# Shaping a minibinder against sepiapterin reductase

The surface of sepiapterin reductase covered by this binder joins a patch of aromatic side chains near the N-terminus to a set of loops and strand edges that offer charged groups and exposed backbone. The binder, a helical protein of 78 residues, lay across it mainly through helices 1 and 3, with helix 4 at the edge. None of these designs was made or assayed, so all structures and outcomes are computed predictions.

Target sequence: MSRQSSKLESNGHVDAPMYNMNGLHDRECWEKTKFGDLTLDATNWHNNSSLGTVLCVITGASRGFGRSLAWELCTRVTRGSALLLVARTEQALRVLAEELTLQYPEIGVKWVAADLGTADGVRKTIQAAQELNGWDTAQRILIVNNAGSLGDITKSFVDFTDPLEVDRYFSFNVSSTLCLTSSLLKIFQGRPGLQRLVVNLTSLAAQQPFKSCTLYCAGKAAREMMFKVLAEEEKDVQVLNYSPGPLDSSMQEQMRNHTADPDARLHFINLQESGQLVDCHVSAKKMLDILQGDAFISGKPVDFFD

Starting binder sequence: MSDDEADEIKRTAEEMDDAMEDYFFEGDPAALDRYIELAKRLPGELYRRGWRHLFQWAKYMGRDEKAEEFRRRYEAAR

A model of the two together, with the target as the first chain:
């Protein structure tokens, strides 16, 4: 067996080093990961859209953008792909997974009902992701941090006096995204032929203050910066900070109905009344087009309207 | 895309694989230039994938300076 070292290379006929994967092991890896073999699934790239064989984790998957994304993703992936749908509501997840499996029987759809605001919820989600089939042949790993909440939009900054309320908000909206993403990236190491994609659903609120949105703004700002750090540190991971636009969703309905500040509430009402709300499927298609085109700058925020 | 266009892309990708094998396993530095010229014939998304593939292999082979060079070219091919 060849000894491996870049500083110890010889003129050939010595056994190839095994570290840095020289020699027979490197040749076996090469035979599995040729550019032609990885890029030429004719059914996928002939047809407008293929992410190839994808293993995907979607948080907040039972409703809204996450649900629409799960549906749209299934039209863009090939046989052997797998989805893990994560949310708190078991009934909604089970129904969605059954519907997806009926329509796309070649895709492995799993779900886990978990409260990501707890350590046990994060642990259960990681375990479920480890149990997905096809990691060794996947062309892409896609982690979508979509779970999120508004916090109490009936409060202004000065009304947040309970540290336990604030800690629970950040545990769900910030800490979970970090711990889940980092754990999954440690489990699913990079290799030739594998693209590792991480999506963080961000918002204009990450960059601009909105009255009555103290926790929401703070949470989105923290997430957006954390995932910029990931993009800087892990150059073989592509990170998309995606702002989906003002979605026609229950979150927008809550903003219209419950935002305490009257100017902010009027703004959200005007978005609906002027027809400016974006359909979740339209925004999900835009995000998938961005991922497939692979032309975004890692970590740099991208808005639906860009 | 026609069957002829798909066949030409397949042949180009196979030639790119030959050049890449020459570069990484046979130590032929001129093979990198051949790879790049072949990749330029590919549609934009596949051209970018060509750069990503070089980056991943350079990183896998422990060639840090080349890996960084290929990563920058991958980013620039947006």
């Amino acid at each position: 067996m060849s000894r491996q070292s870049s500083k110890l290379e010889s003129n050939g006929h010595v056994d190839a080093p095994m570290y840095n994967m020289n020699g027979l092991h490197d040749r076996e890896c090469w035979e599995k990961t040729k550019f032609g073999d990885l890029t030429l699934d004719a059914t996928n790239w002939h047809n407008n859209s293929s992410l190839g064989t994808v293993l995907c984790v979607i948080t907040g998957a039972s409703r809204g953008f996450g649900r629409s994304l799960a549906w749209e993703l299934c039209t863009r992936v090939t046989r052997g792909s797998a989805l893990l749908l994560v949310a708190r509501t078991e009934q909604a997840l089970r129904v969605l997974a059954e519907e997806l499996t009926l329509q796309y029987p070649e895709i492995g759809v799993k779900w886990v009902a978990a409260d990501l605001g707890t350590a046990d919820g994060v642990r259960k989600t990681i375990q479920a992701a480890q149990e997905l089939n096809g990691w060794d042949t996947a062309q892409r790993i896609l982690i979508v941090n979509n779970a999120g909440s508004l916090g109490d939009i009936t409060k202004s900054f000065v009304d947040f006096t309970d540290p336990l309320e604030v800690d629970r908000y950040f545990s769900f909206n910030v800490s979970s995204t970090l711990c889940l993403t980092s754990s999954l990236l440690k489990i699913f190491q990079g290799r030739p032929g594998l693209q590792r994609l991480v999506v963080n659903l961000t918002s204009l609120a990450a960059q601009q203050p909105f009255k009555s949105c103290t926790l929401y703004c703070a949470g989105k700002a923290a997430r957006e910066m954390m995932f910029k750090v990931l993009a800087e540190e892990e150059k073989d991971v592509q990170v998309l900070n995606y702002s989906p636009g003002p979605l026609d969703s229950s979150m927008q309905e809550q903003m219209r109905n419950h935002t305490a500040d009257p100017d902010a509430r009027l703004h959200f009402i005007n978005l609906q009344e002027s027809g400016q709300l974006v359909d979740c499927h339209v925004s999900a298609k835009k995000m998938l087009d961005i991922l497939q085109g692979d032309a975004f700058i890692s970590g740099k925020p991208v808005d639906f309207f860009d | 895309m026609s069957d002829d266009e798909a066949d030409e892309i397949k042949r180009t990708a196979e030639e790119m694989d030959d050049a890449m094998e020459d570069y990484f396993f046979e130590g032929d530095p001129a093979a990198l230039d051949r790879y790049i010229e072949l990749a330029k014939r590919l549609p934009g998304e596949l051209y970018r994938r060509g750069w990503r593939h070089l980056f991943q292999w350079a990183k896998y082979m422990g060639r840090d300076e080349k890996a960084e060079e290929f990563r920058r070219r991958y980013e620039a091919a947006r």

Each round applied a pair of mutations to the parent, meaning the best design up to that point, and was judged against it.

## The aromatic patch

Round 1 introduced M16I/E21W, and the calculation had no preference between the variant and its parent. In binder helix 1, isoleucine 16 touched target F35 as methionine had. Tryptophan 21 still lay against target W30, but replaced the glutamate's salt bridge to target R27 with packing, while binder F25 lost touch with R27. The new packing may have offset those losses. The parent was kept.

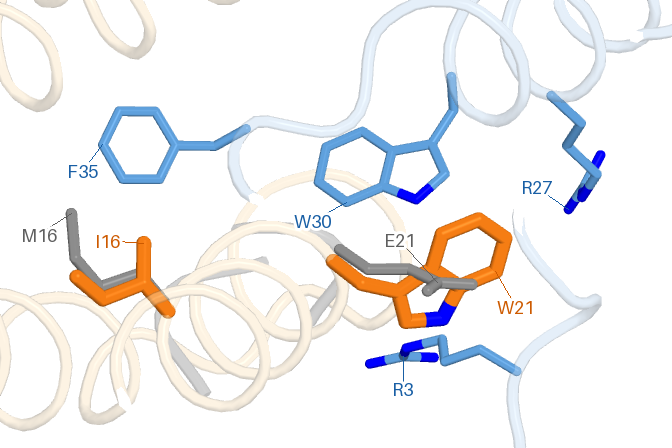
E21W and M16I beside target R27, W30 and F35, with old side chains in gray, new ones in orange and target residues in blue. Each close-up shows one of several predicted models, with close polar atoms joined by dashes; only those that persist from model to model count as bonds in the text.

In round 2, A13L/R49H also came out about level and was not adopted. Binder position 13 stayed against target F35. On helix 3, R49 had touched F35 while sitting near the like charge of target R140; the histidine met target L38 instead. The binder shifted, bringing its Y74 against target Q238, with no net predicted benefit.

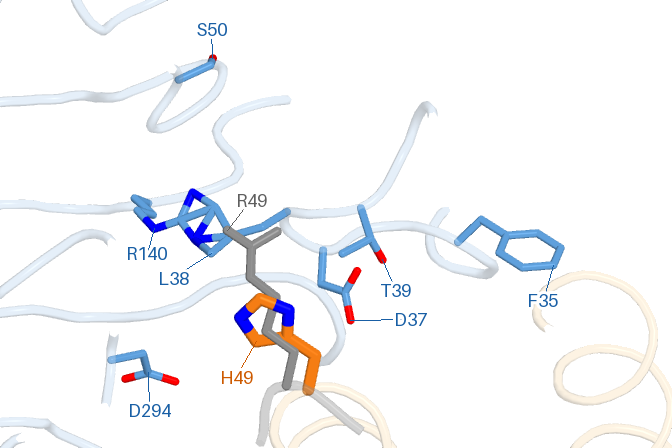
R49H with target residues including F35, L38 and R140.

## Helix 3 and the neighboring face of helix 1

R52H/F55R, in round 3, was disfavored by the calculation. Binder R52 had formed a salt bridge with target D294 and leaned on target Q195, while binder F55 covered target K235 and D236. The variant could not be placed reliably, so its contacts are unknown. Losing either the long cationic side chain or the aromatic cover could have been responsible.

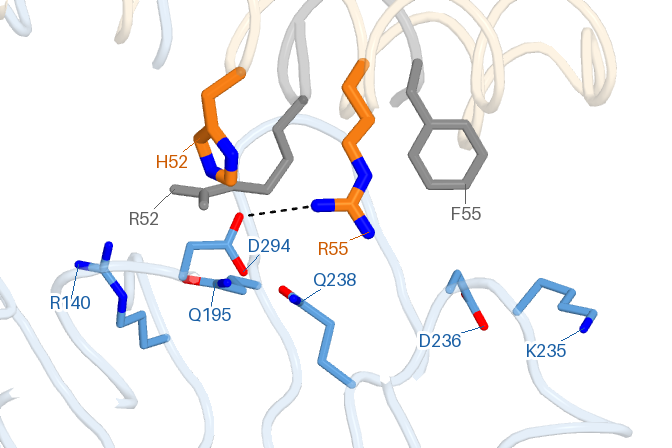
R52H and F55R near target Q195, K235, D236 and D294.

Round 4 tried D17K/H53L, which the calculation favored, making it the new parent. Binder D17 had hydrogen-bonded to the backbone of target F35 and G36, and binder H53 to that of target T33 and F35. These bonds disappeared, leaving K17 resting on target W30 and F35, and L53 on F35. The binder settled into a different position, where its R49 and R52 formed salt bridges with target D37 and its M61 reached target D26, although its I9 left target W45.

Leucine and the hydrocarbon stem of lysine both suit aromatic neighbors, which may explain why the hydrogen bonds were dispensable. Neither mutation can be credited alone.

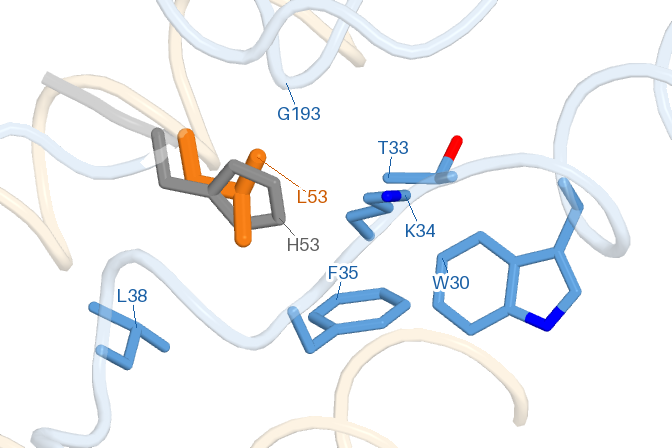
H53L among target W30, T33, F35 and L38.

## The rim of the interface

The calculation was indifferent to K10R/R63M in round 5, so the parent stayed. Binder K10 had only grazed target T39, and arginine only grazed target T43. Binder position 63 made no lasting contact in either form. The salt bridge from binder R49 to target D37 vanished without evident cost, suggesting that it was not essential.

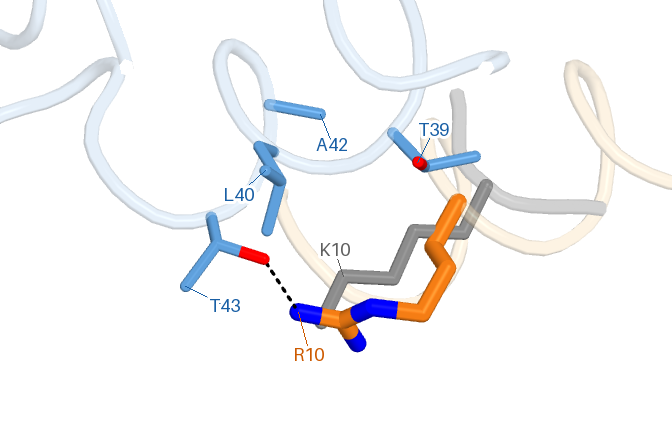
K10R near target T39, L40 and T43.

Round 6 brought E26D/R71T and was disfavored. The shorter acid at binder position 26 kept its salt bridge to target R27. Threonine 71 still touched target K235 and removed a close pairing of positive charges. Elsewhere, binder R52 exchanged its salt bridge with target D37 for a hydrogen bond to target Q238, binder Y60 left target D26, and helix 1 gained packing against target W45 and H46. These mixed changes do not clearly explain the result.

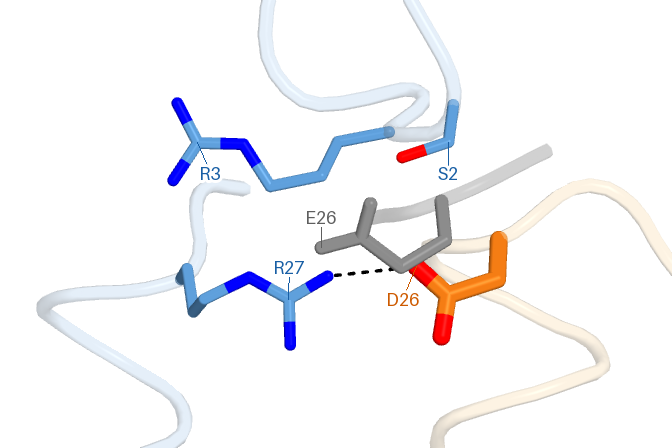
E26D beside target S2, R3 and R27.

## Helix 3 along the target's loops

In round 7, the calculation strongly disfavored Q56L/E65R. Binder Q56 had rested on target P192 and hydrogen-bonded to the backbone of target G193 and L194, whereas binder E65 had no stable partner on the target. No dependable binding mode emerged for the variant. A leucine side chain cannot make those bonds, so Q56L is the likelier cause, though it was not tried alone.

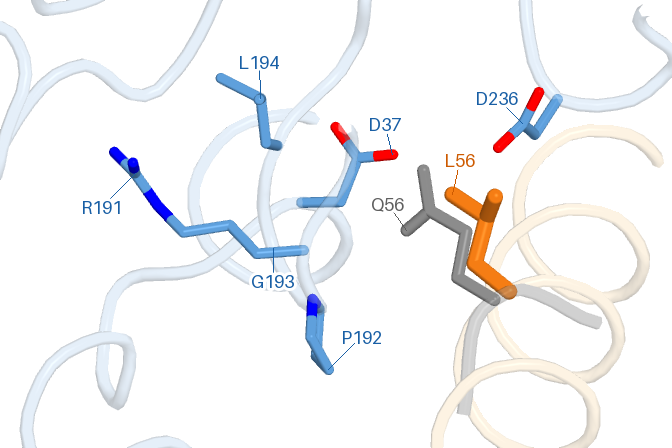
Q56L near target P192, G193, L194 and D236.

E21D/L53F followed in round 8 and was disfavored. Binder D21 preserved the salt bridge to target R27 but no longer reached target W30. Where binder L53 had touched target F35, phenylalanine also met target W30, T33 and G193. The binder moved: its R48 traded a backbone hydrogen bond at target G293 for a salt bridge with target D294, and its R49 lost the bridge to target D37. The larger ring may have displaced the helix, or the lost packing at position 21 may have mattered.

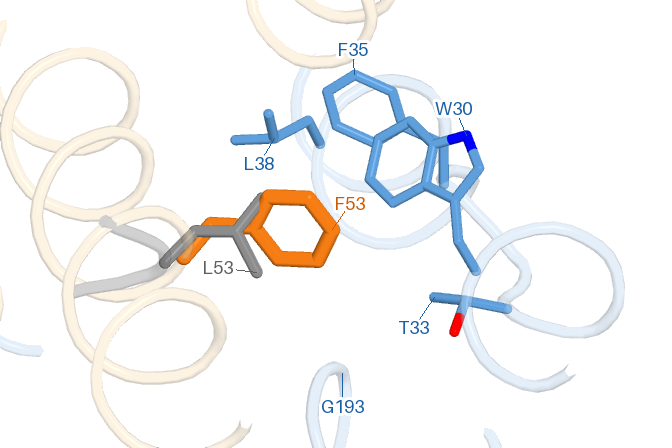
L53F with target W30, T33, F35 and G193.

Round 9 paired D3N/R49L, a combination heavily disfavored by the calculation. Binder D3 had made no persistent contact, but in this parent R49 hydrogen-bonded to the backbone of target D37 and Q292 and paired with the charge of D37. The variant's placement was too uncertain to describe. Since histidine had been tolerated in the earlier parent, position 49 may need hydrogen-bonding ability more than arginine itself.

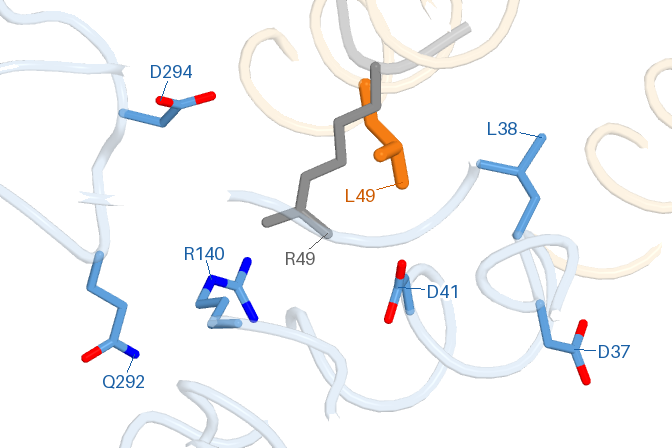
R49L among target D37, R140 and Q292.

With L53F/Q56R in round 10, the design was again strongly disfavored. In the parent, binder L53 met target F35 and binder Q56 held the target loop at G193 and L194; the variant gave no trustworthy complex. F53 had still allowed a defined complex in round 8, while both variants lacking Q56 had none. This suggests that the site suits glutamine's compact, neutral amide better than either leucine or a long cation.

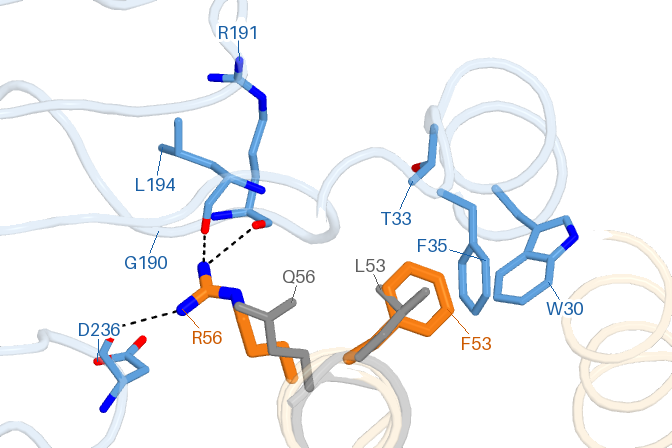
Q56R and L53F near target W30, F35, R191, L194 and D236.

## The start of helix 3 and its surroundings

The calculation disfavored R48T/R63E in round 11. Binder R48 had hydrogen-bonded to the backbone of target G293 and D294 and touched target A295. Threonine made no lasting contact, and position 63 remained unengaged. Binder R78 gained a salt bridge with target D294 but left target A295 and I297. Threonine's short reach is a plausible cause, although the charge reversal at 63 cannot be excluded.

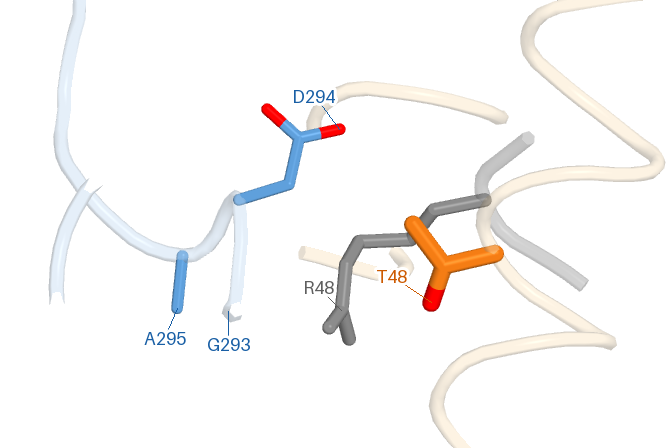
R48T beside target G293, D294 and A295.

Round 12 made L46I/R48W, which was disfavored by a wide margin. Binder L46 had lain against target W45, and R48 had held the target backbone at G293 and D294. What replaced these contacts could not be modelled with confidence. Tryptophan, like threonine, lacks arginine's flexible, charged tip, and a beta-branched isoleucine could also have disturbed the helix.

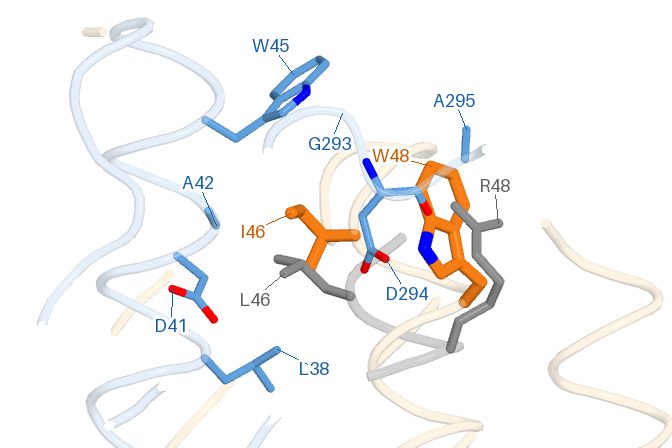
L46I and R48W near target W45, G293, D294 and A295.

Round 13 made E45V/R71Y, which was strongly favored by the calculation and became the parent. Binder V45 kept the glutamate's contact with target W45 and added target G293. Binder Y71 lay against target K235 as arginine had, without the like charge. Binder R48 gained a salt bridge with target D294, and binder R52 moved away from target D37, R140 and Q195 to hydrogen-bond with the backbone of target K235 and D236.

A nonpolar neighbor for the target's tryptophan and reduced repulsion could both have helped. Removing the charge at 71 had not been enough in round 6, however, so the aromatic ring or the valine may have mattered more.

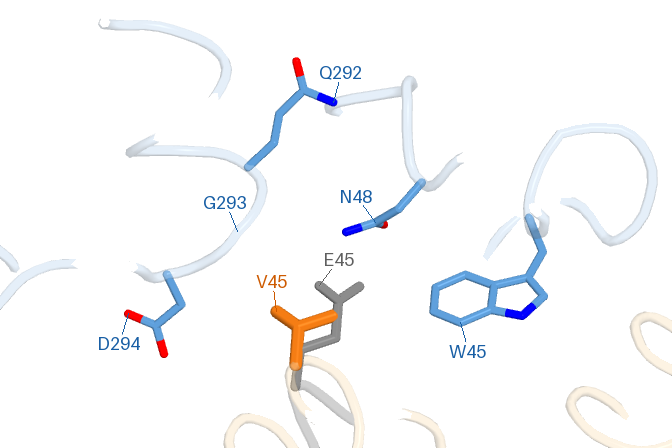
E45V with target W45, Q292, G293 and D294.

In round 14, M16K/L42F was strongly disfavored and was discarded. Binder position 16 touched target L38 as either methionine or lysine, and position 42 had no stable target contact before or after. The contacts therefore offer no explanation. A charge beside a nonpolar surface, or a bulky ring disturbing the binder's own packing, are possibilities.

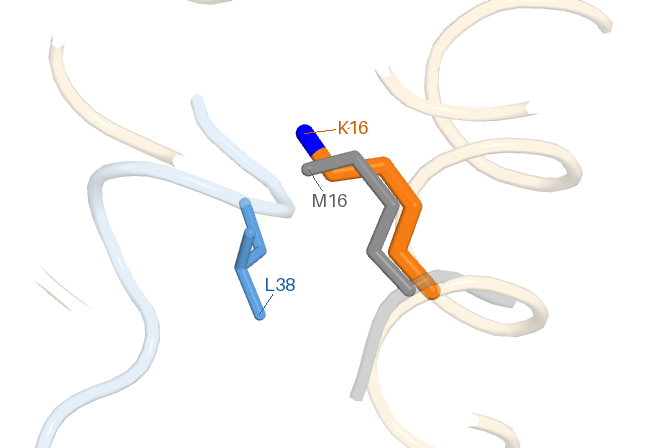
M16K beside target L38.

## The interface as a whole

The best design came from round 13 and carried D17K/E45V/H53L/R71Y. The calculation strongly favored it over the starting binder and predicted its interface with confidence.

Final binder sequence: MSDDEADEIKRTAEEMKDAMEDYFFEGDPAALDRYIELAKRLPGVLYRRGWRLLFQWAKYMGRDEKAEEFYRRYEAAR

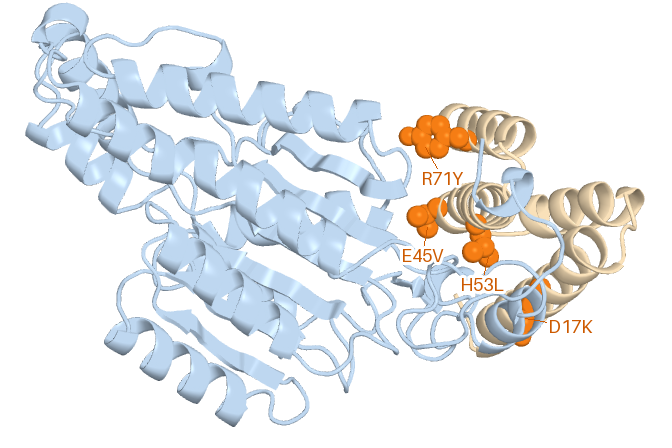
The final complex, with the target in pale blue, the binder in pale orange and the side chains changed by D17K/E45V/H53L/R71Y as orange spheres.

The predictions favor a binder that covers target W30, F35, L38 and W45 with hydrocarbon. Binder M16, the stem of K17, M20, V45, L46, L53 and W57 supplied that surface, with E21 and E26 pairing with target R27 at its border. Along the target's loops and strand edges, they favor polar side chains that reach the backbone: glutamine at binder position 56 and arginines at 48, 49 and 52. Against target K235, they favor uncharged aromatic residues, here binder F55 and Y71.

Because mutations came in pairs, the cautions for single positions are inferences. The predictions argue against replacing binder Q56 or R48, putting leucine at 49, enlarging 53 to phenylalanine, or placing a positive charge at 16 or 55. Shortening the glutamates at 21 and 26 also appeared only in disfavored designs.